Engineer: The target is a TrpR-like protein, YerC/YecD, from Clostridia. Its sequence: MTKERFPDSAMRTLFAAILALETEAECQAFFTDLCTMSELKSLSQRLMVAALLRQQRTYGEITEATGVSAATISRVSRAMNYGEEGYQLILDRLVGCEVEKDAEIK

The starting binder is a nanobody, numbered sequentially along the chain: QVQLQESGGGLVQAGGSLRLSCAASGTISSIFRDGWYRQAPGKERELVAGIFDWGVPFYADSVKSRFTISRDNAKNTVYLQMNSLKPEDTAVYYCAALSSEHRIRVYWGQGTQVTVSS

Folding the sequences together gives this model.
């Protein structure tokens, strides 16, 4: 009867694990163990599609650039328009209005 | 460690063109995004254009359609072609490389002055 609400404790543990990663090598090791190569490729493709949609590229242009199906592009577009704004959050950080100006860490 | 070497700045009349170059060396395998920023006197540094490692460019609205960023992977060099220059584009232009080797790190070039006279 008692169903845990999203996110449940297992999902919170997964999020904490991701937040604990500090290097690209650590990310590669963890995601390679966690995911199939097909799953990892799919995840990276969806992020690429989100970036292209934000640059206002058409579905045709995105298909030509990435090889990703129109169905996948539509799914990403819906998440960007009606979802939790996770794509927008991370793309803002990666595109770089918020660039760390950190000379201390080199 | 990443070292960035910029070139191509200078003085140009309004409507003219310049091409900036930024050559990267060192531990460049983790660079996932290159870009150009600029800072005019009395203003904050702002993004001008960037390009992701997979080849996708992006631009500030103020330079869209006039500036083109590109990358020569064989030379590890990023270019900014600046056309239809305006006095408002006058600034020091900085090359930046974002590395994912240890979280996100930014490496900066020394800056190159671009001056657009009317």
């Amino acid at each position: 009867m008692t169903k845990e609400r999203f996110p449940d404790s297992a999902m919170r543990t997964l999020f904490a694990a991701i937040l604990a990663l500090e290097t690209e090598a650590e990310c590669q090791a963890f995601f390679t163990d966690l995911c199939t190569m097909s799953e990892l490729k799919s995840l990276s493709q969806r992020l690429m599609v989100a970036a292209l949609l934000r640059q206002q590229r058409t579905y045709g242009e995105i298909t030509e650039a990435t090889g990703v199906s129109a169905a996948t592009i539509s799914r990403v577009s819906r998440a960007m328009n009606y979802g939790e704004e996770g794509y927008q959050l991370i793309l803002d950080r990666l595109v770089g209005c918020e660039v760390e100006k950190d000379a201390e860490i080199k | 460690q990443v070292q960035l070497q910029e070139s191509g700045g200078g003085l140009v009349q309004a409507g003219g063109s310049l091409r900036l170059s930024c050559a990267a060396s060192g531990t460049i395998s983790s660079i996932f995004r290159d870009g150009w920023y600029r800072q005019a006197p009395g203003k904050e540094r702002e993004l001008v254009a960037g390009i992701f490692d997979w080849g996708v460019p992006f631009y500030a609205d103020s330079v869209k359609s006039r500036f083109t960023i590109s990358r020569d992977n064989a030379k590890n060099t990023v270019y900014l072609q600046m056309n239809s220059l305006k006095p408002e584009d006058t600034a020091v232009y900085y090359c930046a490389a974002l590395s994912s080797e240890h979280r996100i790190r930014v490496y900066w070039g020394q800056g190159t002055q671009v001056t657009v006279s009317s």

Where is the site?

Analyst: It includes the target's helical residues E24, M48, A51, L52, Q55, L91, L94 and V95, with loop residues such as E22, T23, G96 and C97. Every structure and binding outcome here is computed, not measured.

Engineer: Would you keep R33Q+R105P or drop it?

Analyst: Drop it; predicted binding suffers. In CDR1, R33 packs against target V95 and hydrogen-bonds to its backbone, while R105 in CDR3 only grazes target K106. The variant has no reliable pose, and either mutation could be responsible.

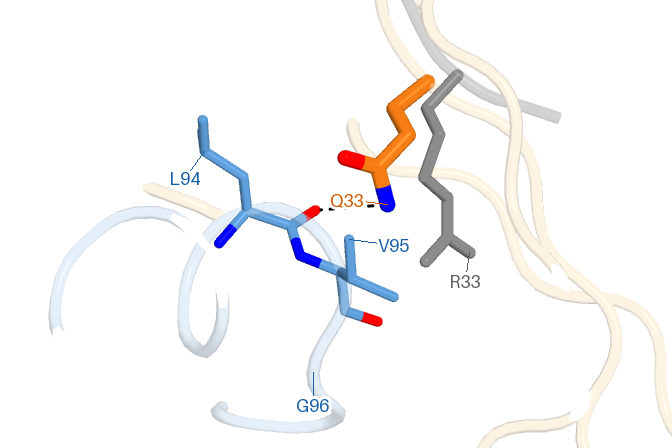
R33Q beside target L94, V95 and G96, with the old side chain gray, the new one orange and target residues blue. Throughout, dashed lines are the polar contacts of just the one model drawn; the text counts only contacts that most of the models share.

Engineer: What happens to binding with Y59R+Y107G?

Analyst: Predicted binding decreases. Y59 in CDR2 brushes target Q55, and Y107 in CDR3 rests against target K106. With both rings gone, the model cannot place the binder confidently, so the cause stays uncertain.

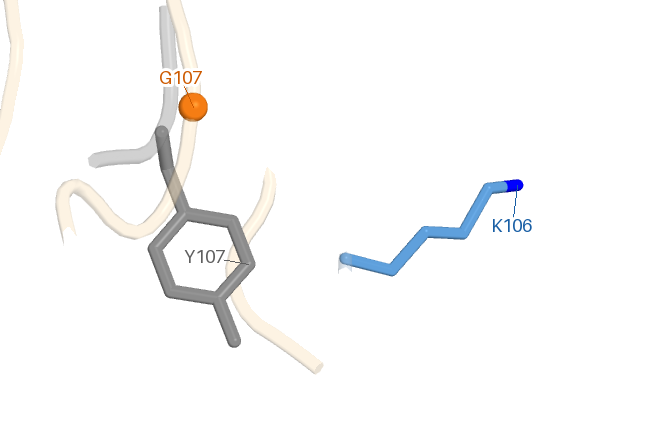
Y107G near target K106, with the variant laid onto the parent's pose.

Engineer: What's the verdict on R33N+L98R?

Analyst: Favorable: stronger predicted binding, making this the parent. The shorter N33 hydrogen-bonds to the backbone of target L94 instead of V95. In CDR3, L98 only skims target L94 and V99, whereas R98 packs against V95. Arginine's long stem may take over the packing R33 gives up, though the two mutations share the credit.

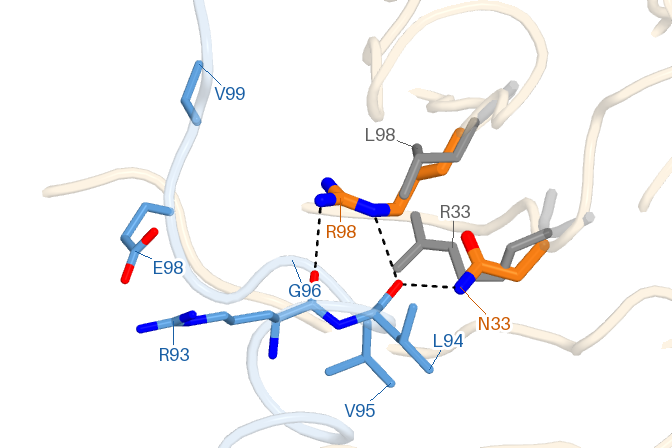
L98R and R33N beside target residues including L94, V95 and G96.

Engineer: Does F52W+R103N outperform the parent?

Analyst: It does in the prediction, and becomes the parent. In CDR2, F52 contacts only target V95, while W52 reaches A51, L91, L94 and V95. The larger ring plausibly covers that hydrophobic patch better. In CDR3, N103 loses arginine's packing on target E22 but keeps the backbone hydrogen bond. This step doesn't separate their contributions.

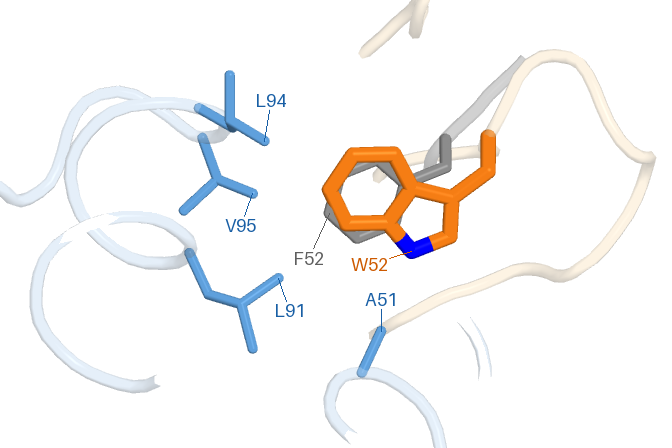
F52W among target A51, L91, L94 and V95.

Engineer: Keep or drop S30N+D34M?

Analyst: Either way; predicted binding hardly shifts, so the parent stays. Both sit in CDR1. Asparagine hydrogen-bonds to target E24 as serine does, and neither residue at 34 makes steady contact.

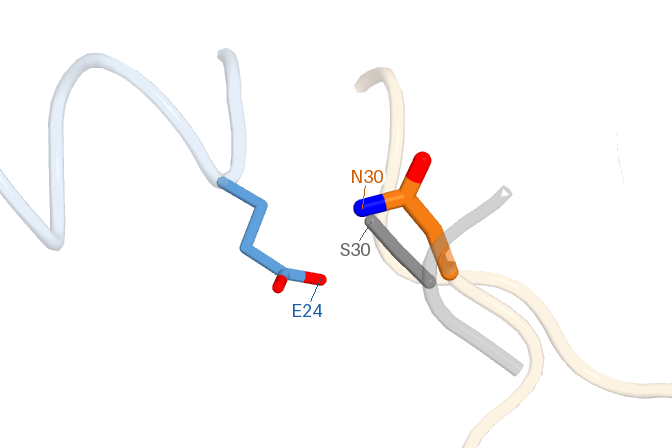
S30N beside target E24.

Engineer: If N103K goes in, what happens?

Analyst: Predicted binding stays about level, and we retain N103. Lysine keeps the backbone bond to target E22, packs against it and adds a hydrogen bond to the target's L21 backbone. Extra contacts need not bring a gain.

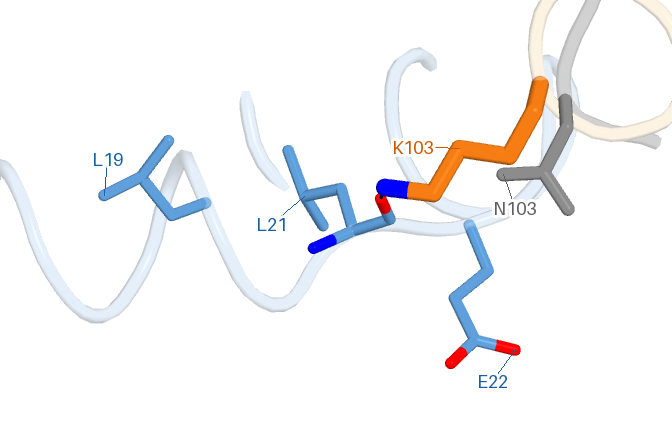
N103K near target L19, L21 and E22.

Engineer: How do you judge F58S+H102Q?

Analyst: Unfavorable: much weaker predicted binding. F58 in CDR2 spans target Q55 and V95, but serine reaches only Q55. In CDR3, Q102 largely loses histidine's packing on target T23. The pose shifts: N33 gains contact with target V95, but N33 and framework Y37 lose their bonds to the target backbone, and W52 leaves target L94.

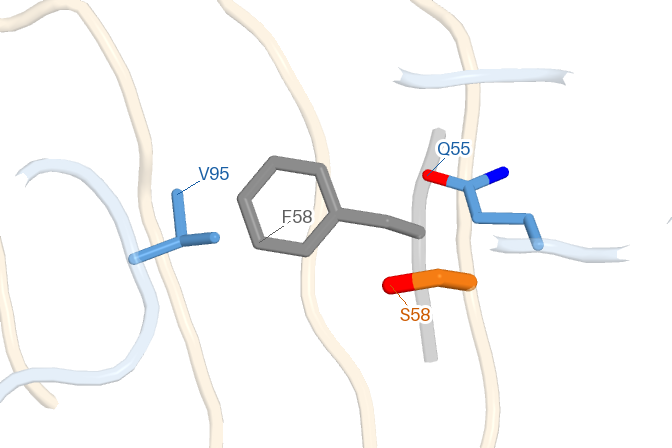
F58S beside target Q55 and V95.

Engineer: Is it correct that V56A beats the parent?

Analyst: Correct; it is predicted to bind better and becomes the parent. V56 in CDR2 packs against target L52, which alanine only brushes. Less contact doesn't explain a gain, though a smaller side chain might let the loop settle more comfortably.

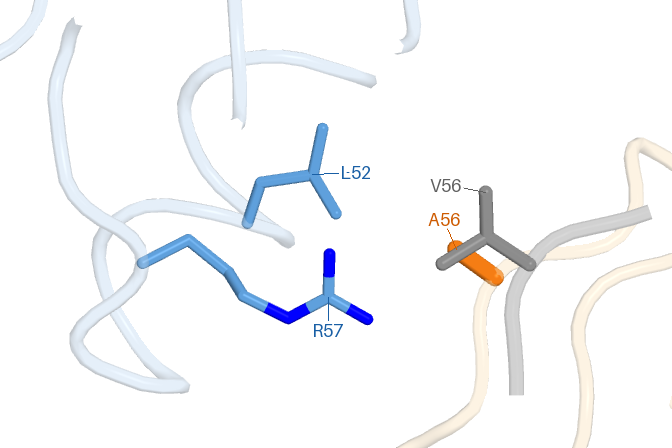
V56A near target L52 and R57.

Engineer: Would you keep W54F+R98L?

Analyst: Drop it; modelled binding suffers. W54 in CDR2 covers target M48 and L52, while phenylalanine reaches only M48. The parent's R98 packs against target V95 and hydrogen-bonds to the G96 backbone, which leucine's side chain cannot do. New packing by binder Y37, R45 and V106 apparently doesn't compensate.

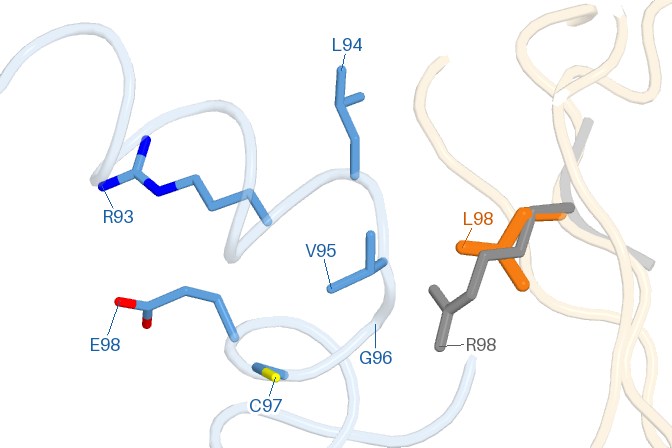
R98L beside target R93 through E98.

Engineer: What does F32W do to binding?

Analyst: Predicted binding drops sharply. Both rings in CDR1 contact target L94, but CDR3 loses E101's backbone bond to target E24 and H102's packing on target T23. The added bulk may displace that neighboring loop.

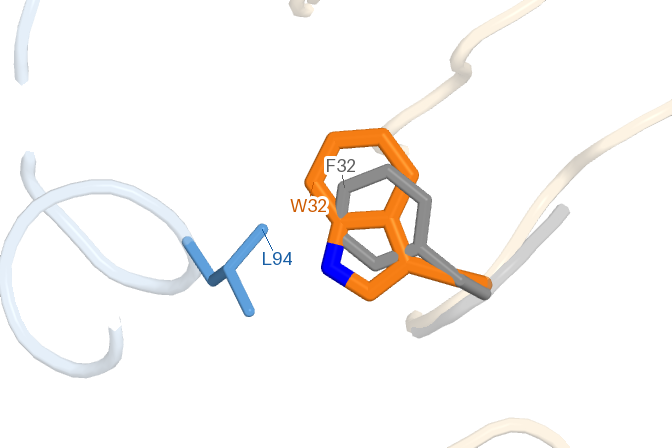
F32W beside target L94.

Engineer: What's the verdict on R98P+R105Y?

Analyst: Unfavorable: far weaker predicted binding, with no dependable pose. R105 has no steady contact to lose, whereas R98 holds target V95 and G96. Proline cannot donate that hydrogen bond and may distort CDR3, although tyrosine could contribute too.

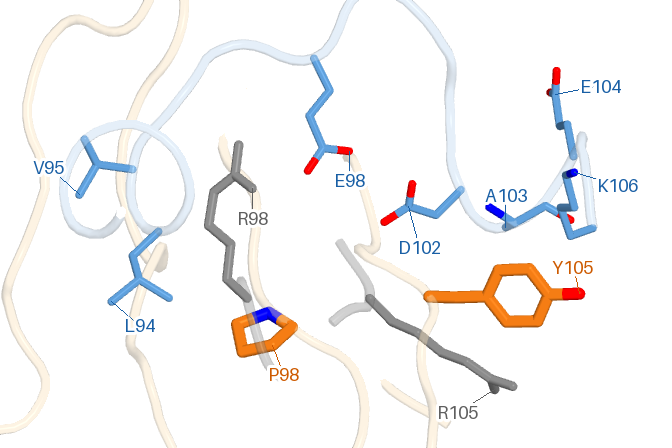
R98P and R105Y near target L94, V95 and K106, with the variant laid onto the parent's pose.

Engineer: Does N33H+N103A outperform the parent?

Analyst: No, it is predicted to underperform by a wide margin. Yet H33 keeps the bond to target L94 and adds packing on V95, A103 keeps the backbone bond to target E22, and binder I104 gains contact with target V99. The contacts don't explain this loss.

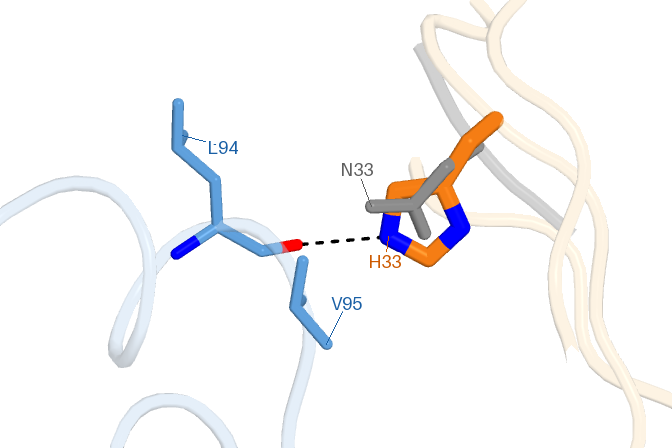
N33H beside target L94 and V95.

Engineer: Keep or drop W52L?

Analyst: Drop it; predicted binding suffers badly, and no confident pose emerges. Leucine is hydrophobic too, but probably too small to replace tryptophan across target A51, L91, L94 and V95.

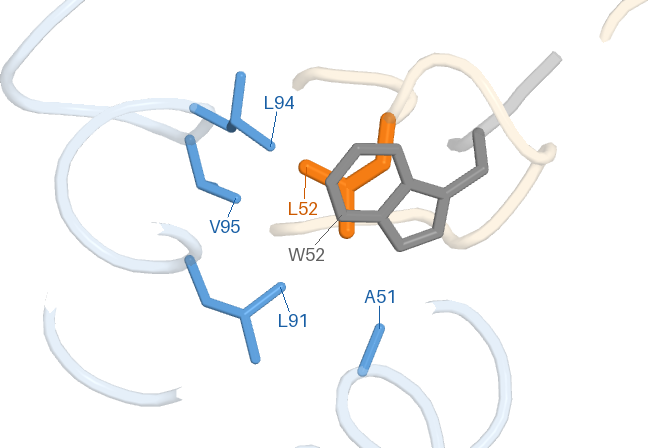
W52L with target A51, L91, L94 and V95.

Engineer: What happens with D34M+R98V?

Analyst: Computed binding decreases. Position 34 still makes no steady contact. V98 merely grazes target L94, giving up arginine's hold on V95 and G96, although binder Y37, I104 and V106 gain contacts. D34M appears in an earlier neutral pair, so R98V is the likelier cause.

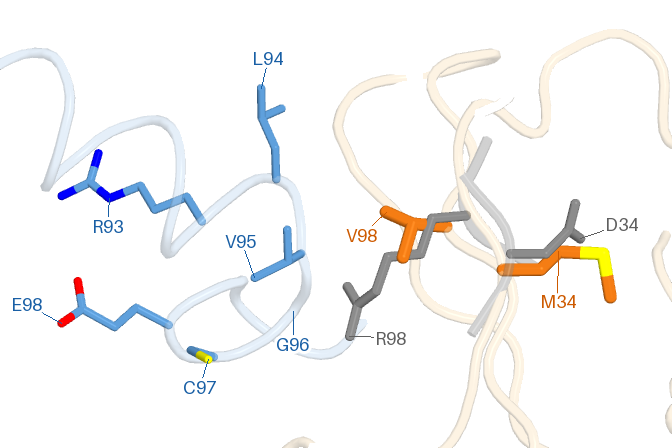
R98V and D34M with target R93 through E98.

Engineer: And the verdict on F32P?

Analyst: Unfavorable: much weaker predicted binding. Proline still contacts target L94, but binder S30 and E101 both lose their hydrogen bonds to target E24. As with tryptophan, the damage appears at neighboring contacts, suggesting that phenylalanine's shape helps position the loops.

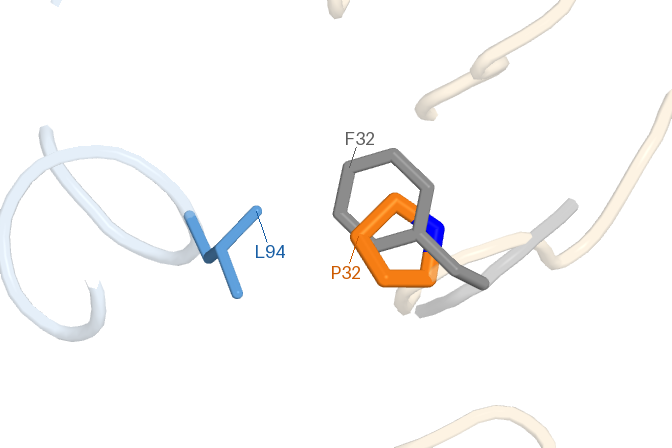
F32P beside target L94.

Engineer: Is F58Q better than the parent?

Analyst: No, it falls far short in the prediction. Like serine, glutamine keeps target Q55 but loses V95, and N33 again loses its bond to target L94. This single mutation suggests that polar side chains cannot replace the ring's hydrophobic contact.

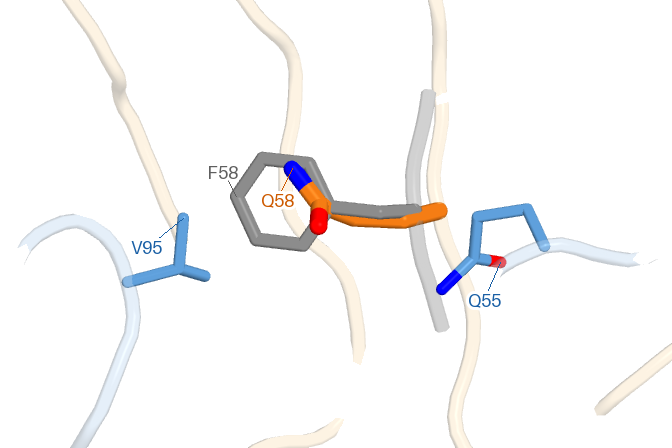
F58Q beside target Q55 and V95.

Engineer: Would you keep S30N+P57L?

Analyst: Drop it; expected binding suffers greatly. N30 still bonds to target E24 and adds packing. In CDR2, P57 only brushes target Q55 and R57, while L57 makes a backbone hydrogen bond to R57. However, N33 trades its bond to target L94 for packing on V95, and Y59 loses its bond to target Q55. S30N is tolerated in an earlier pair, so losing proline's rigidity is the likelier problem.

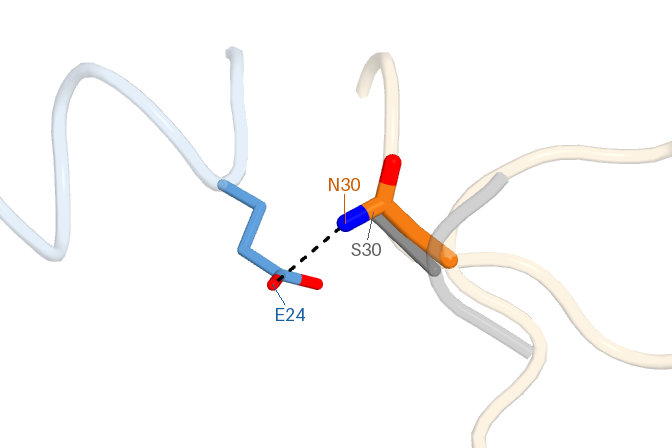
S30N next to target E24.

Engineer: What happens to binding with W54I+R98T?

Analyst: Predicted binding falls steeply, and the pose becomes unreliable. Shorter, branched side chains replace the ring covering target M48 and L52 and the arginine reaching V95 and G96. Either loss could matter.

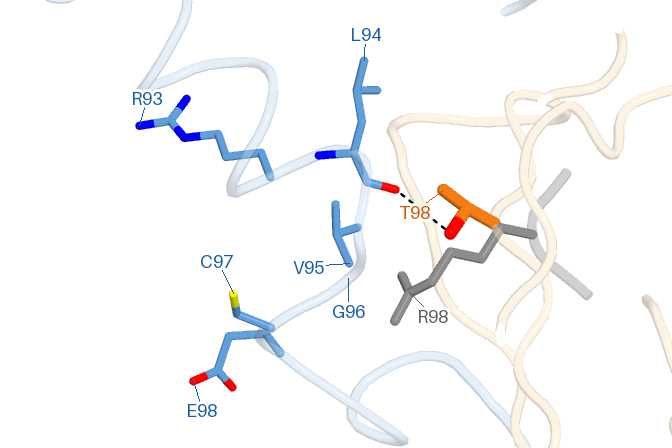
R98T with target R93 through E98.

Engineer: Which design is best overall?

Analyst: The one carrying R33N+F52W+V56A+L98R+R103N. It has a confidently modelled interface and far better predicted binding than the start: QVQLQESGGGLVQAGGSLRLSCAASGTISSIFNDGWYRQAPGKERELVAGIWDWGAPFYADSVKSRFTISRDNAKNTVYLQMNSLKPEDTAVYYCAARSSEHNIRVYWGQGTQVTVSS

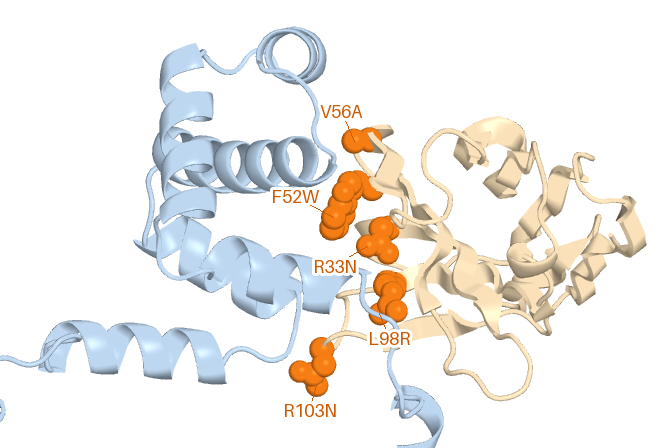
The final complex, with the target pale blue, the binder pale orange and side chains that differ from the start as orange spheres.

Engineer: So what does this target want from a binder?

Analyst: The predictions favor aromatic cover for its hydrophobic helical surface. That means binder W52 over target A51, L91, L94 and V95, F58 across target Q55 and V95, and F32 against target L94. W54 covers target M48 and L52, though it is never changed alone. Nearby, alanine does better than valine at binder position 56.

They also favor hydrogen bonds around that patch. Binder N33, Y37 and R98 engage the target backbone at L94, V95 and G96, respectively. Binder S30, S100 and E101 hold target E24, and N103 bonds to target E22 through its backbone, where lysine serves about equally well.

The models disfavor leucine at binder position 52, polar replacements at 58, and tryptophan or proline at 32. Replacing R98 or P57 also looks risky, though that evidence comes only from paired mutations.